How can a small helical protein hold on to a surface that is both greasy and charged? The site considered here, on a lipocalin/cytosolic fatty-acid binding domain-containing protein from Oikopleura dioica, mixes aromatic and aliphatic side chains with basic and polar ones. A binder has to cover the former while leaving the latter with partners or water.

The target sequence, possibly one domain of the protein: MVPKEIQNLAATWKQTGQENIDKQLEAAGLGWAKRKIAVNLSTTVTFSFPDDDTFYVDFVTKVMSKKEKFSISKVTKHKNFLDEDVESELFVEDGHLVMVTKGGSPGEIRTVRIVEGDKLTIKTTVVKKNVTGIRTFERQK

The starting binder, a 66-residue minibinder: GVTEEELDELYKEAARKVKDPFLLLDVIYKVVNGGDGEVEIDTDDEEEAEVLRELVRALRRYLRQQ

Modelled complex:
């Protein structure tokens, strides 16, 4: 069973704001072009739990989309945005879903997804550089 | 070589002249994913096409230096 604390993530969310994303992406090793695209495109993200162990992240912009699948109980092997092999682990901390990604060139990346009613805040930290980017979203429907 | 500051200035000029902001971002996306291939610039406006071609040339120089 998916933990009750994170079940309210399952929705479609439209981005309403962002803070420090260019610097967080630079700290994560993204070049000028990828940062320019990421900072200037509005993101719609859909989270879902199709079964007891699966967390889907489906994000869409005007020029690209990506769907990622994560195991809730086990480490997931996947590719980061630099096309490097990485591993991600999910857990609940202080009532929020945390994802820790390791093995890539930026080192540990920590992503915290915080739901407060119809508001979602996603904080992404490049841990070794202590640089955090923030995106805010509103629940759709 | 081409610096990020120079790219930012070219981006700002393109953003002022190009009516469809998604054309600008799509061109950047195509350069990143298409390498040295021809980038189709979908506009009938020669001023838009020229500023986008200048950005493409500068971005390609920048990427080769990386």

The target presents Trp32, Ala33, Arg35, Lys36, Ile37 and Asn40 on a helical stretch, and Leu41, Ser42, Lys62 and Val63 on loops. The binder's first and third helices meet at Trp32, while its second runs past Ile37 toward the loops. All structures and binding changes here come from computational prediction, with nothing measured in the lab. Each mutant is compared with the parent sequence, meaning the best design so far.

What does Leu7→Asp do in the binder's first helix? It is predicted to destabilize the complex greatly. Aspartate still touches the target's Trp32, as leucine did, but the binder's Tyr11 and Ile28 lose hold of that ring. A short carboxylate is probably costly to shield from water against an aromatic surface.

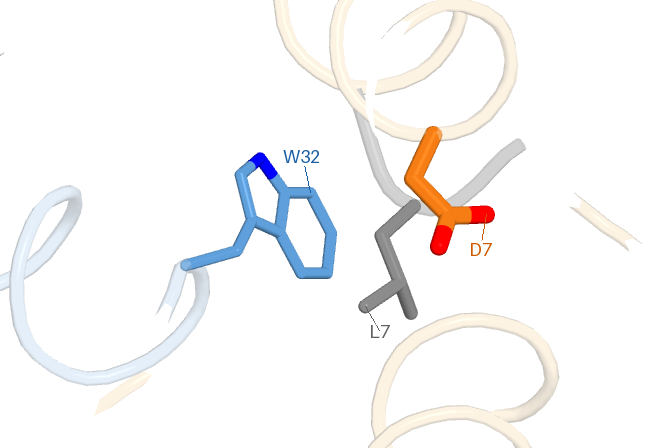
Leu7→Asp beside target Trp32, with the old side chain gray, the new one orange and target residues blue, as in all close-ups. Throughout, dashed lines are the polar contacts of just the one model drawn; only those that persist from model to model count as bonds in the text.

How does Glu4→Gln/Asp26→Asn/Val32→Ala fare? This mutant is predicted to be neutral. Gln4 trades a salt bridge with the target's Arg35 for a hydrogen bond and removes a like charge near the target's Glu26. Asn26 stays at the fringe, and the new alanine gives up valine's contact with target Lys34. These changes may be minor or may cancel.

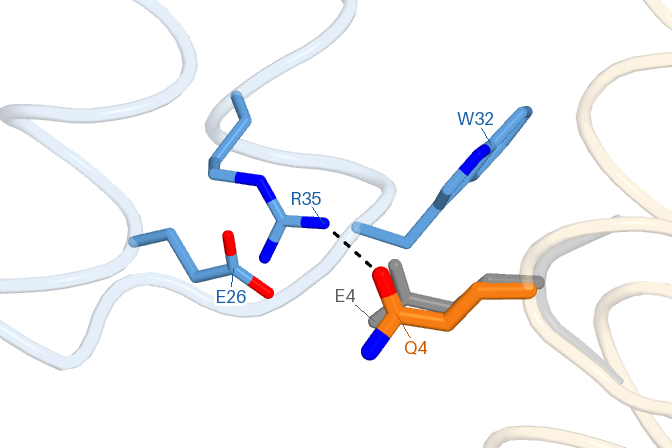
Glu4→Gln with target Glu26, Trp32 and Arg35.

What follows from Leu25→Gly in the second helix? The mutant is a better predicted binder and becomes the parent sequence. Leucine lay against the target's Asn40 and Leu41, which glycine only grazes. The binder's Leu24 now reaches Asn40 and its Tyr29 reaches Val63, although Glu4 loses its salt bridge. Glycine usually weakens a helix, but here removing bulk may let the neighbors settle against the target.

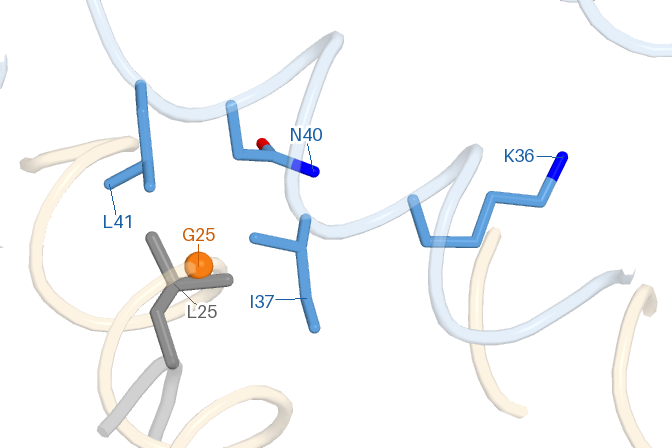
Leu25→Gly with target Lys36, Ile37, Asn40 and Leu41.

What about Glu4→Asp/Gly25→His/Val32→Ile? The combination is predicted to be strongly deleterious. His25 fills the space by the target's Asn40 and Leu41, and the binder's Leu24 and Phe22 lose their respective contacts with them. Asp4 hardly reaches target Trp32, and the isoleucine meets Lys34 instead of Ile37. Renewed crowding at position 25 is plausible, though not isolated.

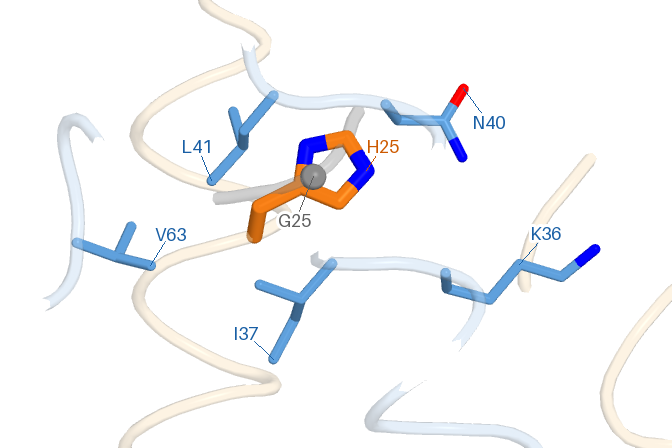
Gly25→His with target Lys36, Ile37, Asn40, Leu41 and Val63.

How does the second helix respond to Phe22→Glu? The mutation is predicted to stabilize the complex, and it is carried forward. Phenylalanine rested on the target's Leu41, Ser42 and Lys62. Glutamate keeps the Leu41 contact and hydrogen-bonds to the Ser42 backbone, while the binder's Pro21 gains Asn40 and Asp26 gains Lys62. This loop seems to suit a side chain with a nonpolar stem and a hydrogen-bond acceptor at its tip.

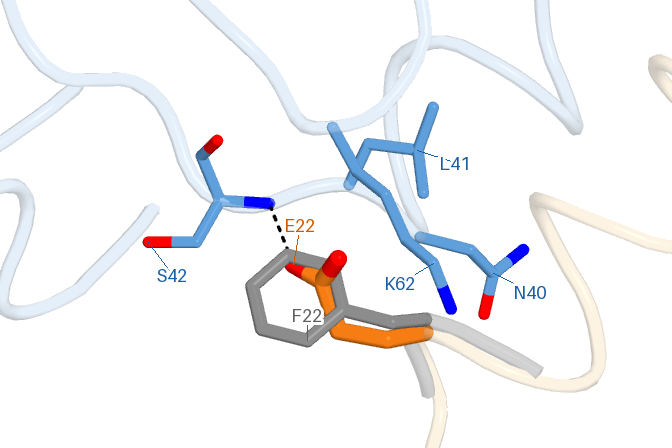
Phe22→Glu with target Asn40, Leu41, Ser42 and Lys62.

What is the effect of Tyr11→Leu in the first helix? It gives a poorer predicted binder. Leucine still lies against the target's Trp32 and Lys36, but cannot make tyrosine's hydrogen bond to Asn40, and the binder's Pro21 also loses that asparagine. Tyrosine's reach and hydroxyl probably help link the two parts of the site.

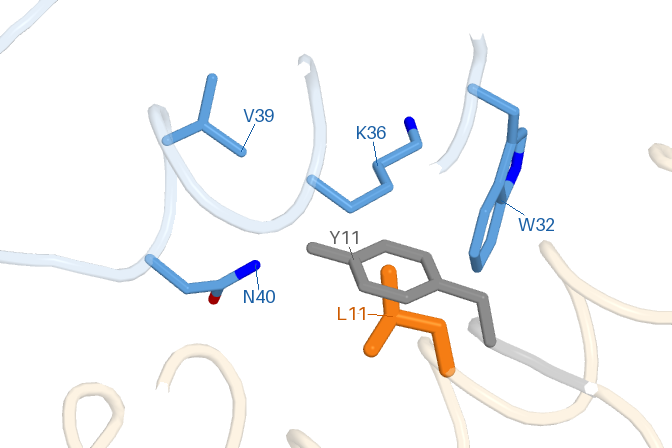
Tyr11→Leu with target Trp32, Lys36, Val39 and Asn40.

Where does Ile28→Thr lead? The predicted effect is severely deleterious. Isoleucine covered the target's Ala33 and Ile37, whereas the smaller, more polar threonine keeps only Ile37. Farther along, the binder's Tyr11 and Pro21 let go of Asn40, and Glu22 leaves Leu41. This hydrophobic contact may therefore position much of the interface.

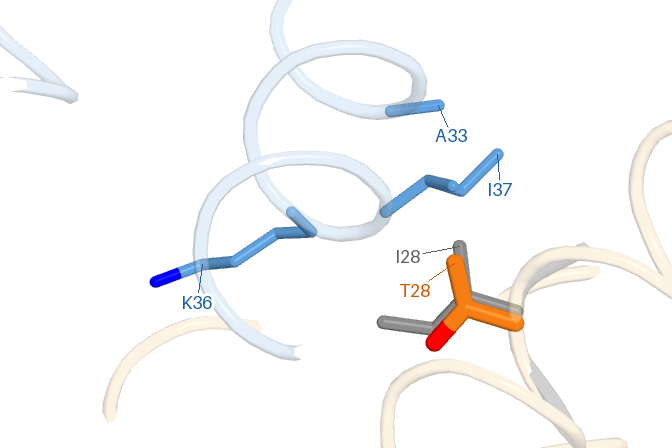
Ile28→Thr with target Ala33, Lys36 and Ile37.

What comes of Asp26→Val/Ala49→Ile/Tyr62→Trp? Together they are predicted to be beneficial, and all three enter the parent sequence. In the third helix, the larger tryptophan packs against the target's Trp32, which tyrosine only brushed, while Ile49 makes no lasting target contact. Val26 touches the target's Lys62 as aspartate did, and the binder's Glu22 now forms a salt bridge with that lysine. Better aromatic packing and the removal of a competing carboxylate could both help, but neither is tested alone.

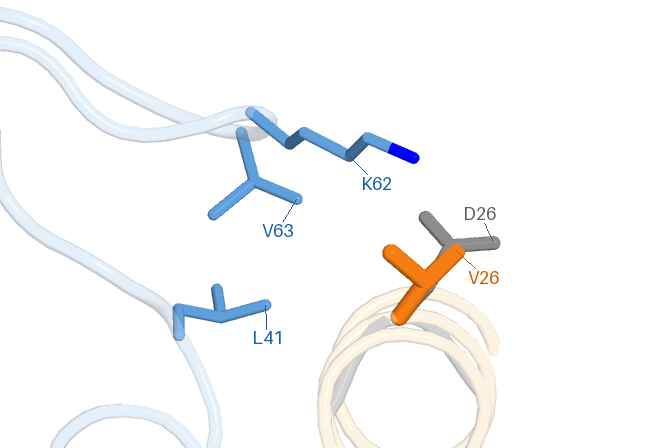
Asp26→Val with target Leu41, Lys62 and Val63.

How does Tyr11→Phe/Pro21→Ala/Glu22→Lys compare? It is a far poorer predicted binder, and the model cannot place it reliably, so its contacts are unknown. In the parent sequence, all three residues touch the target's Asn40, Glu22 through a backbone-to-backbone hydrogen bond. Losing the tyrosine hydroxyl and reversing the charge beside target Lys62 are possible causes.

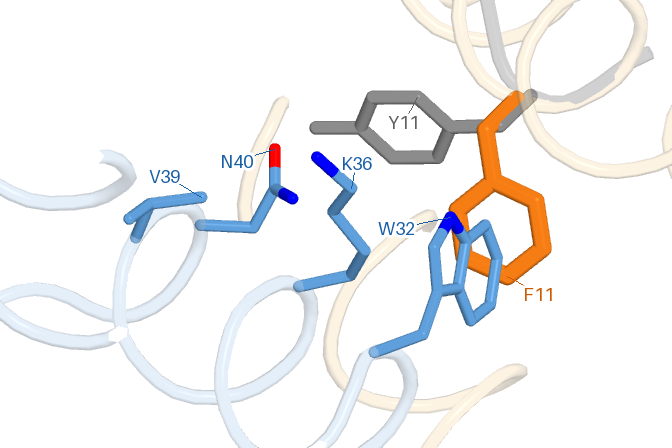
Tyr11→Phe with target Trp32, Lys36, Val39 and Asn40, with the mutant overlaid on the earlier design's pose.

What happens with Asp20→Asn/Glu22→Asn/Gly25→Asn? The model predicts a large destabilization of the complex. Asn22 still touches the target's Lys62 but lacks glutamate's salt bridge and its hydrogen bonds to Asn40 and Ser42. Asn25 bonds to the target's Asn40 backbone, yet the binder's Leu24 loses that residue, as it did with His25. Position 20, in a loop, has no steady target contact either way. The new bond apparently cannot repay the losses.

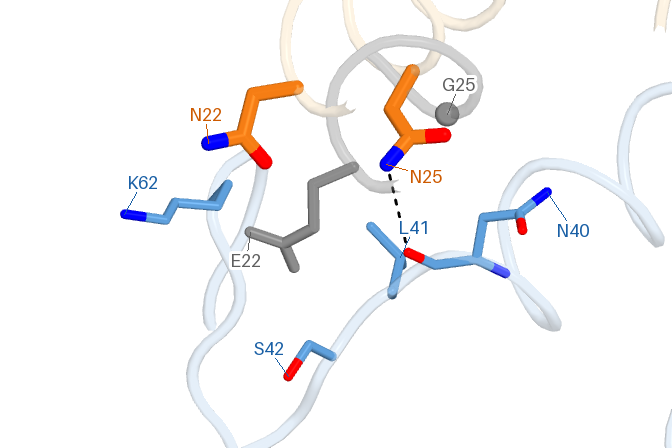
Glu22→Asn and Gly25→Asn with target Asn40, Leu41, Ser42 and Lys62.

And Glu4→Arg/Tyr11→Phe/Glu22→Ala? This mutant is a much poorer predicted binder. Arg4 stays on the target's Trp32 but brings positive charge near Arg35. Phe11 keeps its packing without the hydrogen bond to Asn40, Ala22 retains only a contact with Lys62, and the binder's Asp8 loses its salt bridge to Lys36. With so many polar interactions gone, no single mutation can be blamed.

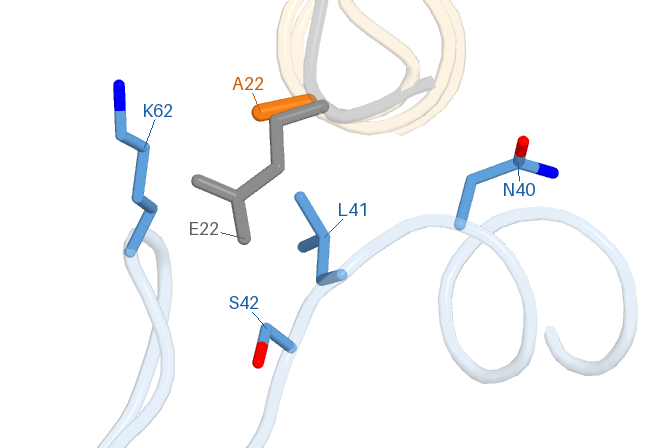
Glu22→Ala with target Asn40, Leu41, Ser42 and Lys62.

What does Leu7→Lys change? It is predicted to be neutral. Lysine lies against the target's Trp32 as leucine did, although the binder's Glu4 leaves that ring and Asp8 loses its salt bridge with Lys36. Unlike aspartate, lysine has a long hydrocarbon stem, which can probably cover the ring while its charge stays in water.

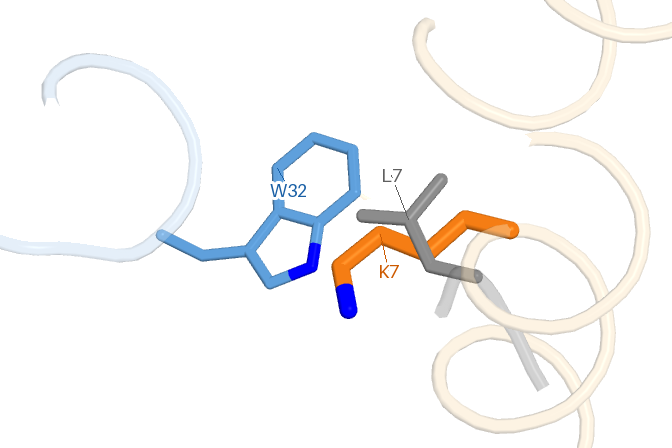
Leu7→Lys beside target Trp32.

How does Asp8→Glu/Tyr11→Leu/Leu24→Tyr perform? It is predicted to be deleterious. Glu8 preserves the hydrogen bond to the target's Trp32 and the salt bridge to Lys36, and Tyr24 keeps leucine's contact with Asn40. Leu11 again lacks the hydrogen bond to Asn40, and the binder's Leu59 slips off Trp32. Since Tyr11→Leu was unfavorable alone, it is the likeliest cause.

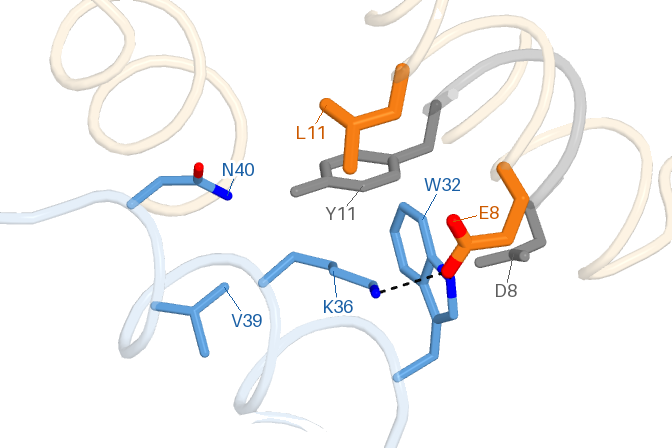
Tyr11→Leu and Asp8→Glu with target Trp32, Lys36, Val39 and Asn40.

What results from Glu4→Asp/Glu22→Arg/Leu59→Phe? The mutations are predicted to destabilize the complex substantially. Arg22 keeps only the target's Leu41, giving up the hydrogen bonds and salt bridge, and Asp4 no longer reaches the target. Phe59 adds target Ala33 to its Trp32 contact, but the binder's Trp62 loses that ring. Every mutant that replaces Glu22 fares much worse, which suggests it matters, though each carries other mutations.

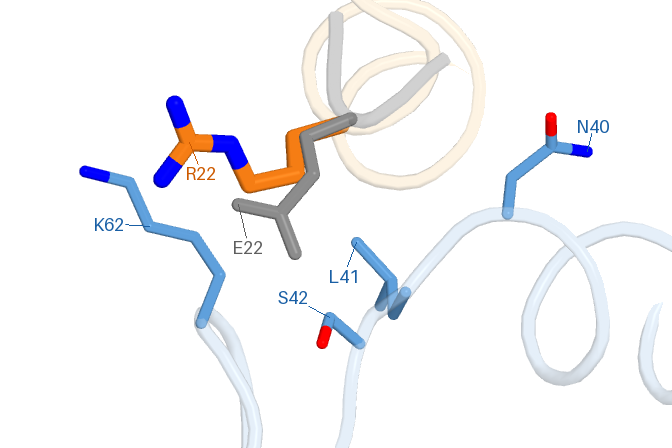
Glu22→Arg with target Asn40, Leu41, Ser42 and Lys62.

What does Val32→Phe do in the binder's second helix? Its predicted effect is neutral, so valine stays. Phenylalanine packs against the target's Ala33, Lys34 and Ile37, where valine made only glancing contact. The contacts do not explain why the extra packing brings no gain.

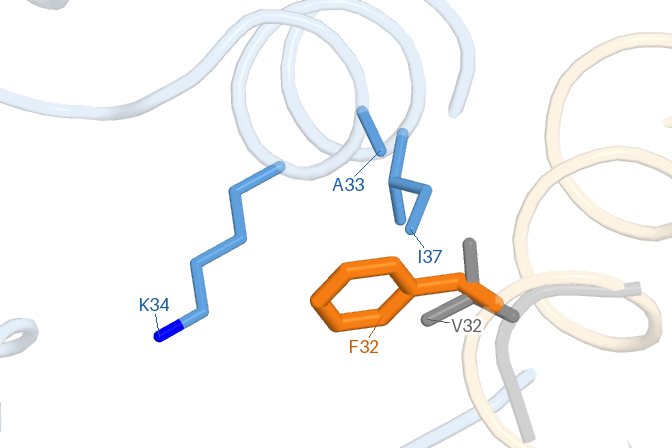
Val32→Phe with target Ala33, Lys34 and Ile37.

How does Leu7→Ile turn out? It too is predicted to be neutral, and leucine is kept. Isoleucine maintains the contact with the target's Trp32, although the binder's Leu59 loses its own. Position 7 seems to need enough hydrocarbon more than a particular shape.

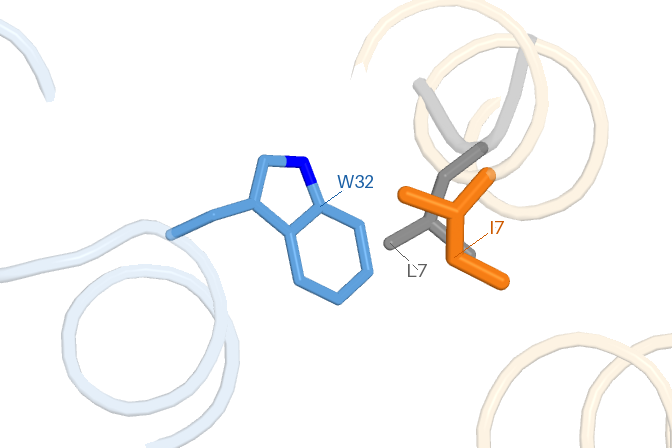
Leu7→Ile beside target Trp32.

The best design overall carries Phe22→Glu/Leu25→Gly/Asp26→Val/Ala49→Ile/Tyr62→Trp. It is a far better predicted binder than the starting design, and its interface is modelled with confidence.

Its sequence: GVTEEELDELYKEAARKVKDPELLGVVIYKVVNGGDGEVEIDTDDEEEIEVLRELVRALRRWLRQQ

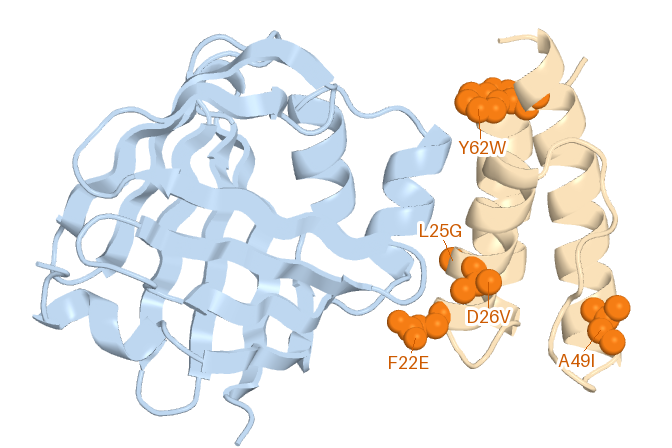
The final complex, with the target pale blue, the binder pale orange and the side chains that differ from the start shown as orange spheres.

On this target, the predictions favor surrounding Trp32 with hydrocarbon, supplied by binder positions 7, 11, 59 and 62. Leucine, isoleucine or lysine serves at 7, and the tryptophan at 62 may help. The binder's Asp8 pairs with the target's Trp32 and Lys36 throughout most of the series, though its salt bridge appears dispensable. Tyrosine at 11 adds a hydrogen bond to target Asn40, and isoleucine at 28 covers target Ile37.

Toward the loops, the predictions favor glycine at binder position 25, leaving room by the target's Asn40 and Leu41, and glutamate at 22 to engage the Ser42 backbone and Lys62. They argue against aspartate at 7, leucine at 11 and threonine at 28, and less directly against refilling position 25 or placing a short or positively charged side chain at 22. Extra bulk at binder position 32 offers no predicted advantage.